Interviewer: The target is a bacterial periplasmic beta-glucosidase, with this sequence: MSYTQFKFGNLRLEKSRIKTGGTTRVKVDVTNKGTRAGDEIVQLYIRDKVSSVTRPVKELKGFKRVSLKPKETKTVILDIGKEQLAFHNIDYKYVVEPGEFDIMVGNSSRDEDLLKTTLTVN

The starting minibinder is: QEALEEFYDRVYDEFDERQSLFFYEFRERARRGGFDEDGGEEDREFFRAYRAFLREFRAFQRLYERLRQ

The two are predicted to dock like this:
Amino acid sequence: MSYTQFKFGNLRLEKSRIKTGGTTRVKVDVTNKGTRAGDEIVQLYIRDKVSSVTRPVKELKGFKRVSLKPKETKTVILDIGKEQLAFHNIDYKYVVEPGEFDIMVGNSSRDEDLLKTTLTVN
Amino acid sequence: QEALEEFYDRVYDEFDERQSLFFYEFRERARRGGFDEDGGEEDREFFRAYRAFLREFRAFQRLYERLRQ
């Protein structure tokens, strides 16, 4: 069991604007603030901001396990492309639609545990 | 239209509760060392179930959007 504390910071995208067929990467710095080595599960959630009427769905789209020694910081990188941004639309086509997406990274699905940035797809 | 919005909110909350169980299970399995690089059949089944759930949730939301308009 993990008995150390992790801090997430410096959430950033390599490219904050891409085309529907494009890719980018999201980077986050994770620091073990404690005195024991431990593992953190870095989680990527994506939320399509297309409609506010129905409360947009937050989707788990990626994760990585990172091992950190006491006081160590590592940069964790997660890929964002078609598999993270596409969905089956009502016509059963697997598509990436243009729009803005919340890119959220942290150690749980709760908003207070997530850093957030915006990806624009044209 | 108040009745339609109330119905939507109740169904949405049911979906959201179900999604929270997926997120809880994900965290518990990950804490125990699950979902490592070569993921087993249980890991694939988890994500298959999660993706099927998401399709159902999105389908509900799109239906509501059409009925509201």

Designer: Every structure and outcome here is a computed prediction, and none comes from a binding experiment.

Interviewer: The first mutant is R62P. In the binder's second helix, R62 rests against the target's F87. What does proline do there?

Designer: The predicted effect is negative, and the mutant has no reliable placement on the target. Proline lacks both arginine's reach and the backbone NH that a helix needs, so it probably distorts this stretch. The starting design remains the running best.

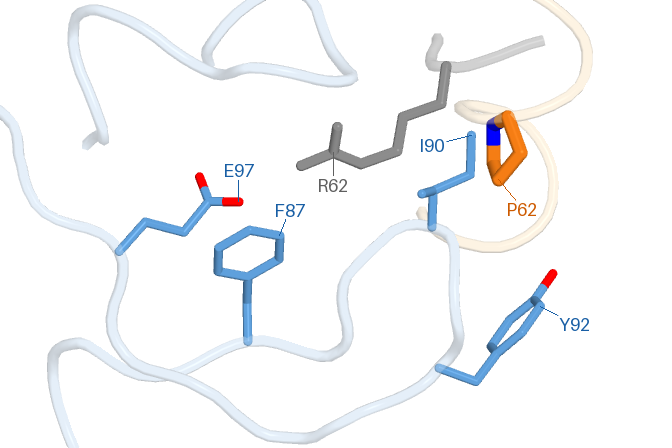
R62P is shown near target F87, I90, Y92 and E97, with the old side chain gray, the new one orange and target residues blue. Here and below, any dashes link polar atoms that lie close in one sampled model; a bond that most other predictions lack is treated as absent in the text.

Interviewer: What about Q19M? Q19, in the binder's first helix, only grazes the target's V57 and K58.

Designer: That has a negative predicted effect, and the binding geometry becomes uncertain. Methionine is similar in size but has no amide, so the position may need glutamine's hydrogen bonding, though such light contact hardly establishes that.

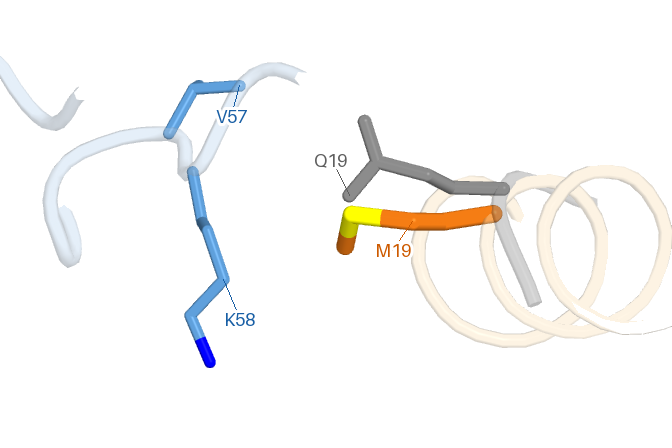
Q19M is laid onto the earlier design's pose beside target V57 and K58.

Interviewer: Y50, in the second helix, lies against the target's L60 and hydrogen-bonds to its backbone. How does Y50N fare?

Designer: The predicted effect is strongly negative, with no dependable arrangement of the complex. Asparagine can form hydrogen bonds, but it is probably too short to reach that backbone, and it has no ring to cover the leucine.

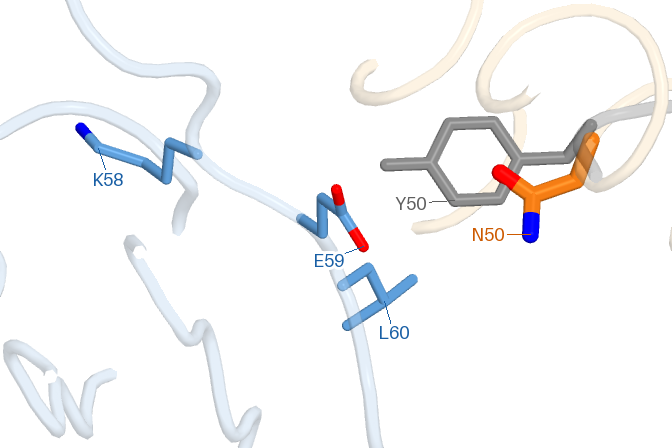
Y50N is overlaid on the earlier design's pose near target K58, E59 and L60.

Interviewer: In the binder's loop, D36 forms a salt bridge with the target's R65. What happens with D36S?

Designer: The predicted effect is neutral, so the edit is not kept. The bridge goes, serine brushes the target's F63, and binder F23 picks up contact with target K58. The bridge seems dispensable, perhaps because water competes well for charges on a loop.

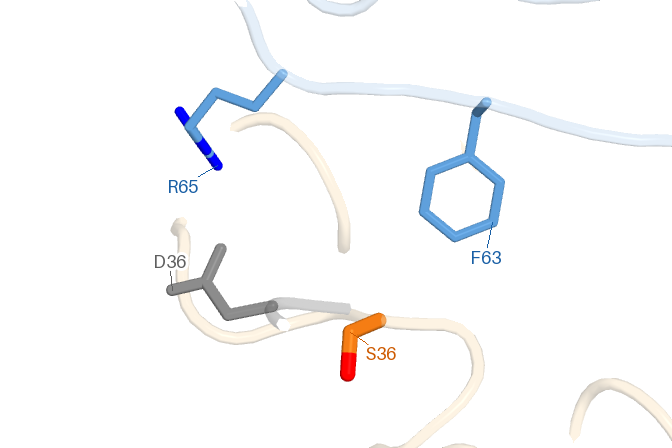
D36S is shown with target F63 and R65.

Interviewer: G40S is also in the loop, where the glycine makes no lasting contact with the target. Does it matter?

Designer: Yes, the predicted effect is large and positive, and this mutant becomes the running best. Serine makes no lasting contact either, and the bridge from binder D36 to target R65 disappears, so the contacts don't explain the gain. Serine allows fewer backbone shapes than glycine and might steady the loop.

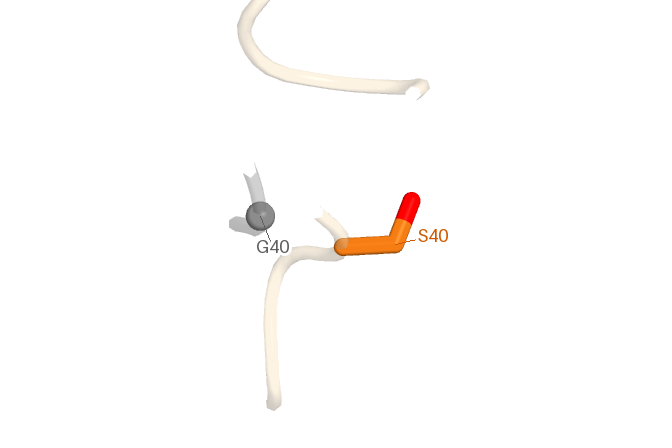
G40S is shown with no target residue close enough to draw.

Interviewer: With S40 carried forward, consider G33I. This loop glycine just skims the target's R65.

Designer: Here the predicted effect is strongly negative, and no clear binding mode emerges. Glycine can turn a chain through angles that branched isoleucine resists, so the edit may disrupt the exit from the first helix.

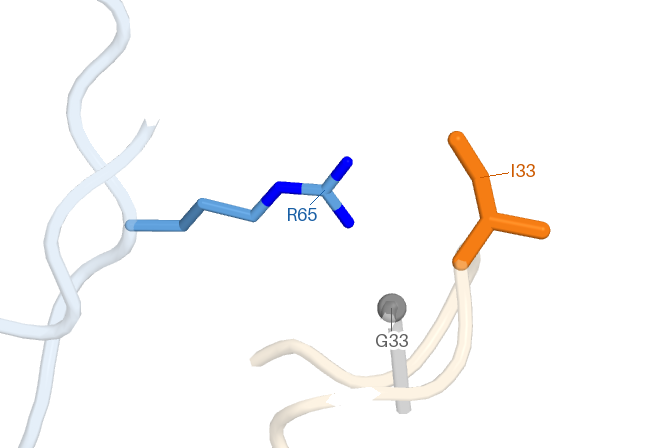
G33I is shown next to target R65.

Interviewer: F23, in the first helix, sits against the target's Y45 and S109. What does F23L give?

Designer: A negative predicted effect. Leucine still meets Y45 and also touches target L60, but it loses S109. It is hydrophobic too, yet a broad, flat ring probably fills this surface better.

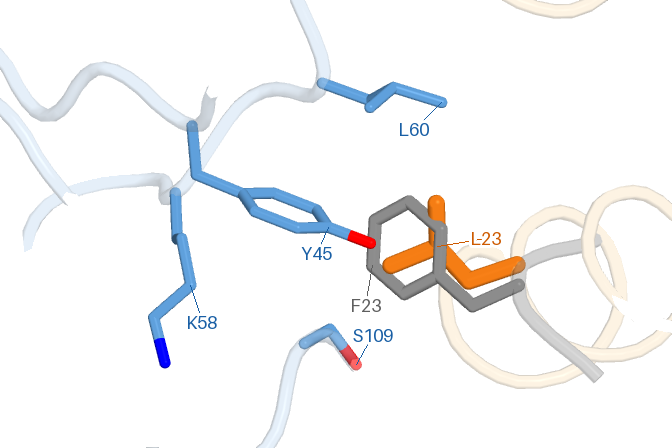
F23L is shown among target Y45, K58, L60 and S109.

Interviewer: And F47Y? That phenylalanine in the second helix leans on the target's F63.

Designer: The predicted effect is essentially nil, and the running best keeps F47. Tyrosine holds F63 and adds target L60, while binder D36 regains its bridge to target R65. However, binder F26 loses target I41, and binder G34 loses its backbone hydrogen bond to R65. The gains and losses may cancel.

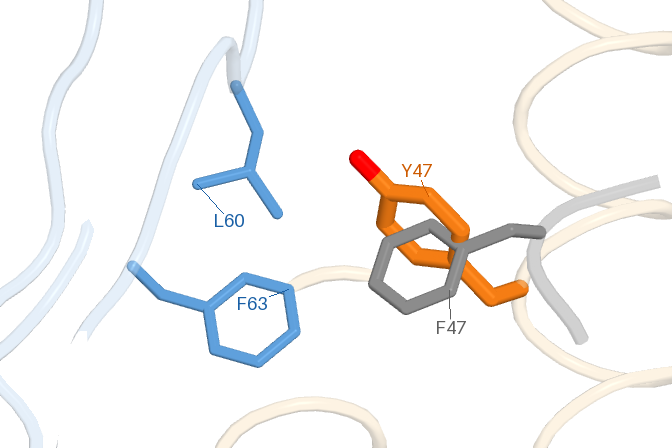
F47Y is shown with target L60 and F63.

Interviewer: F26, in the first helix, nestles among the target's I41, Q43, L60 and F63. How does F26H compare?

Designer: Its predicted effect is heavily negative, and the binder has no trustworthy position on the target. Histidine is smaller and more polar. Burying its nitrogens in this mostly hydrophobic patch would likely cost hydrogen bonds to water while filling less space.

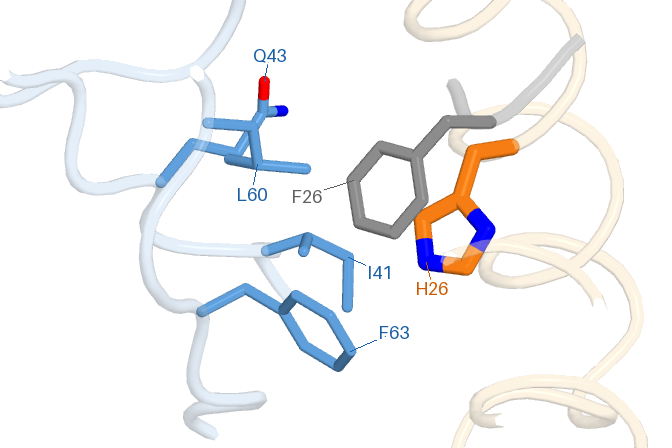
F26H is shown among target I41, Q43, L60 and F63.

Interviewer: The backbone of loop residue G34 hydrogen-bonds to the target's R65. What follows from G34P?

Designer: The predicted effect comes out negative. Proline only brushes R65, and the backbone bond shifts to binder G33. The rigid ring probably reshapes the turn in a way the substitute bond cannot make up for.

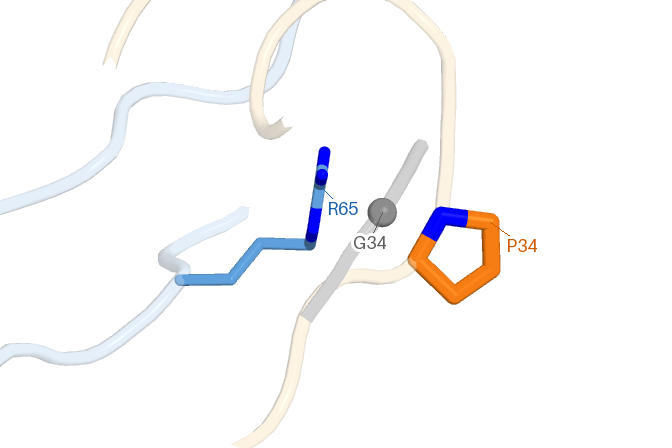
G34P is shown beside target R65.

Interviewer: Near the end of the first helix, A30 touches the target's I41, and its backbone hydrogen-bonds to target R65. What about A30L?

Designer: For that mutant the predicted effect is negative. Leucine keeps I41 but loses the R65 bond, and binder F26 comes away from I41. Farther off, binder Y12 loses target V57, and binder E65 gives up a hydrogen bond to target T54 while gaining contact with S52. The extra bulk seems to nudge the whole binder out of place.

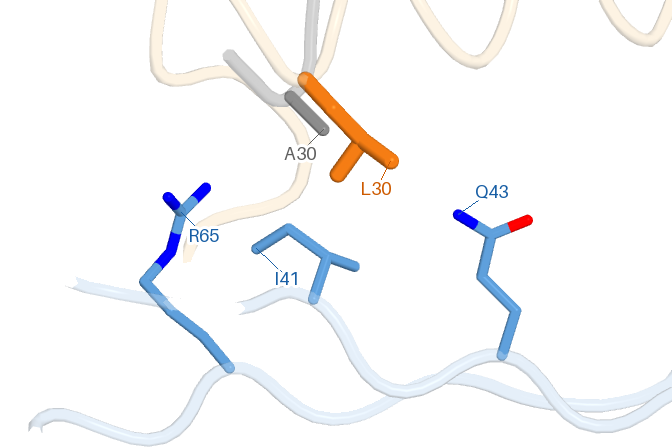
A30L is shown with target I41, Q43 and R65.

Interviewer: In the running best, Y12 in the first helix lies against the target's R55 and V57 and hydrogen-bonds to the R55 backbone. How does Y12L do?

Designer: The predicted effect is sharply negative. Leucine retains only its contact with the target's R55. Binder D16 gains a salt bridge to that arginine as binder D9 loses one. Binder R62 reaches target I90, and binder E65 loses its hydrogen bond to target T54. The missing hydroxyl, the missing ring or both could be responsible.

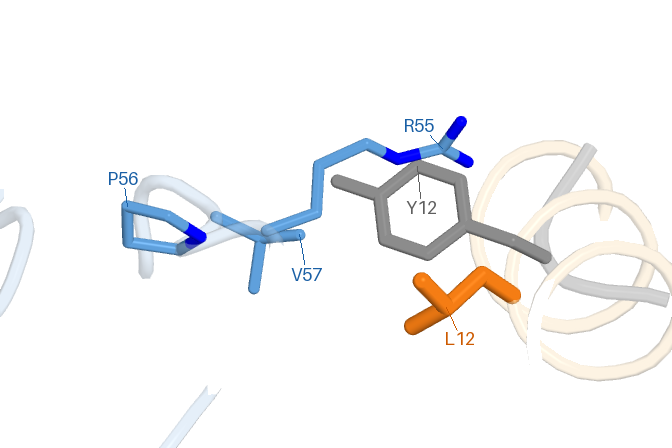
Y12L is shown with target R55, P56 and V57.

Interviewer: Back at binder Q19, with its light touch on the target's V57 and K58, what does Q19E do?

Designer: It has a strongly negative predicted effect and leaves the binding mode unresolved. A nearby lysine might seem to invite glutamate. But glutamate, like methionine, lacks the amide NH2, so both results suggest that this position needs a hydrogen-bond donor.

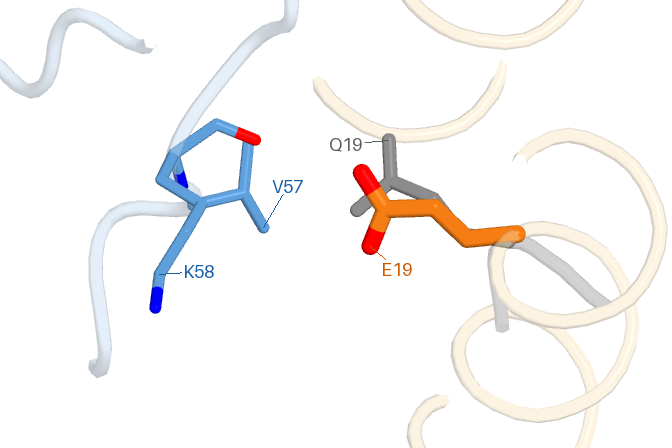
Q19E is shown near target V57 and K58.

Interviewer: R68, at the end of the second helix, makes only faint contact with the target's T54 in the running best. What about reversing its charge with R68E?

Designer: The predicted effect is negative, and by a wide margin. Glutamate settles against the target's V53, which doesn't account for the drop. An acid may sit poorly near binder E65 and the partially negative end of the helix, but that is conjecture.

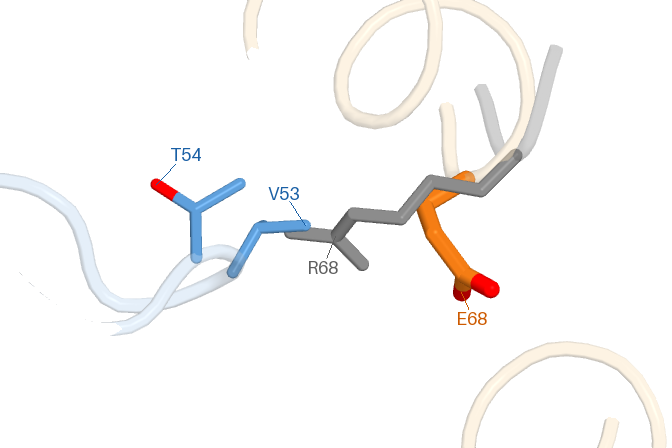
R68E is shown with target V53 and T54.

Interviewer: Q61, in the second helix, touches the target's V53 and hydrogen-bonds to the backbone of T54 and R55. What does shortening it with Q61N do?

Designer: The predicted effect is positive, making this the running best. Asparagine keeps only the bond to the R55 backbone, and binder Y12 loses contact with target V57. A shorter, less flexible amide may hold that bond at lower cost, or let the helix sit more comfortably against the target's loop.

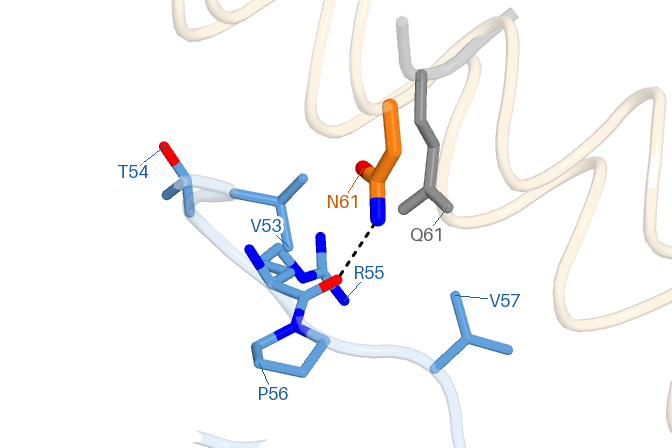
Q61N is shown with target V53, T54, R55, P56 and V57.

Interviewer: With S40 and N61 in place, binder Y12 lies along the target's R55 and hydrogen-bonds to the backbone of R55 and P56. How does Y12F fare?

Designer: The predicted effect is large and negative, with no convincing placement of the binder. Phenylalanine keeps the ring and removes only the hydroxyl. Together with Y12L, that points to the hydroxyl's bonding to the target backbone as the key feature.

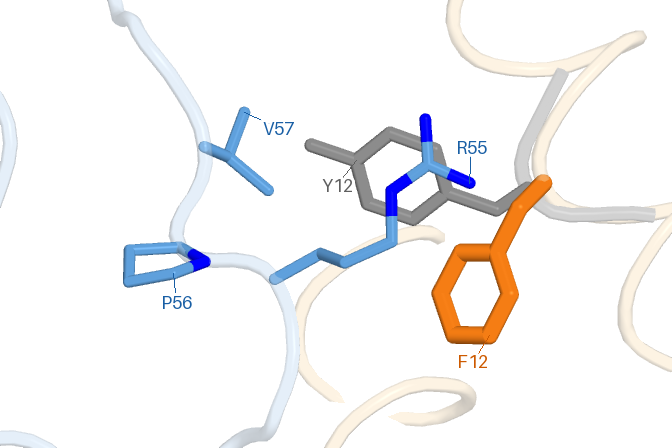
Y12F is laid onto the earlier design's pose near target R55, P56 and V57.

Interviewer: Which design is best overall?

Designer: It is G40S/Q61N, with a confidently modelled interface and a large positive predicted effect relative to the start. Its sequence is: QEALEEFYDRVYDEFDERQSLFFYEFRERARRGGFDEDGSEEDREFFRAYRAFLREFRAFNRLYERLRQ

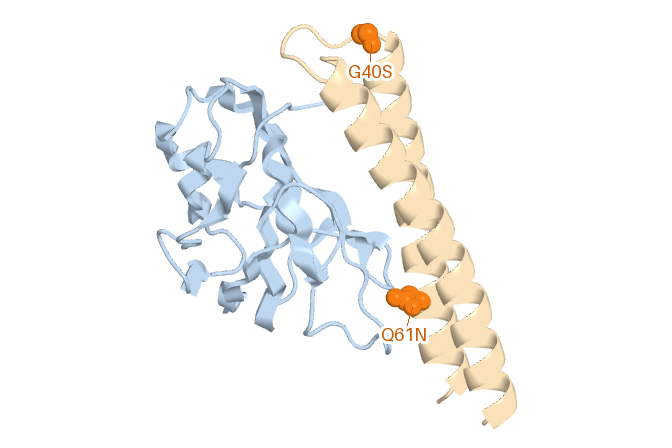
The whole final complex is shown with the target pale blue, the binder pale orange and the side chains that differ from the start as orange spheres.

Interviewer: So what does this target want from a binder?

Designer: The predictions favor aromatic rings over the target's strands: binder F26 against I41, Q43, L60 and F63, and binder F23 against Y45, L60 and S109. Binder position 47, beside target F63, accepts phenylalanine or tyrosine.

They also favor side chains that hydrogen-bond to the target's backbone. In the final model, binder Y12 bonds to R55 and P56, Q19 to K58, Y50 to L60, and the short amide of N61 to R55. Hydrophobic replacements at 12 and 19, an acid at 19 and the much shorter asparagine at 50 are all disfavored.

Near the target's R65, the predictions favor a small binder residue at 30 and glycines at 33 and 34, while the salt bridge from binder D36 appears optional. Away from the contact surface, they prefer serine to glycine at binder position 40. They argue against a smaller, polar ring at 26, proline at 34 or 62, and glutamate in place of R68.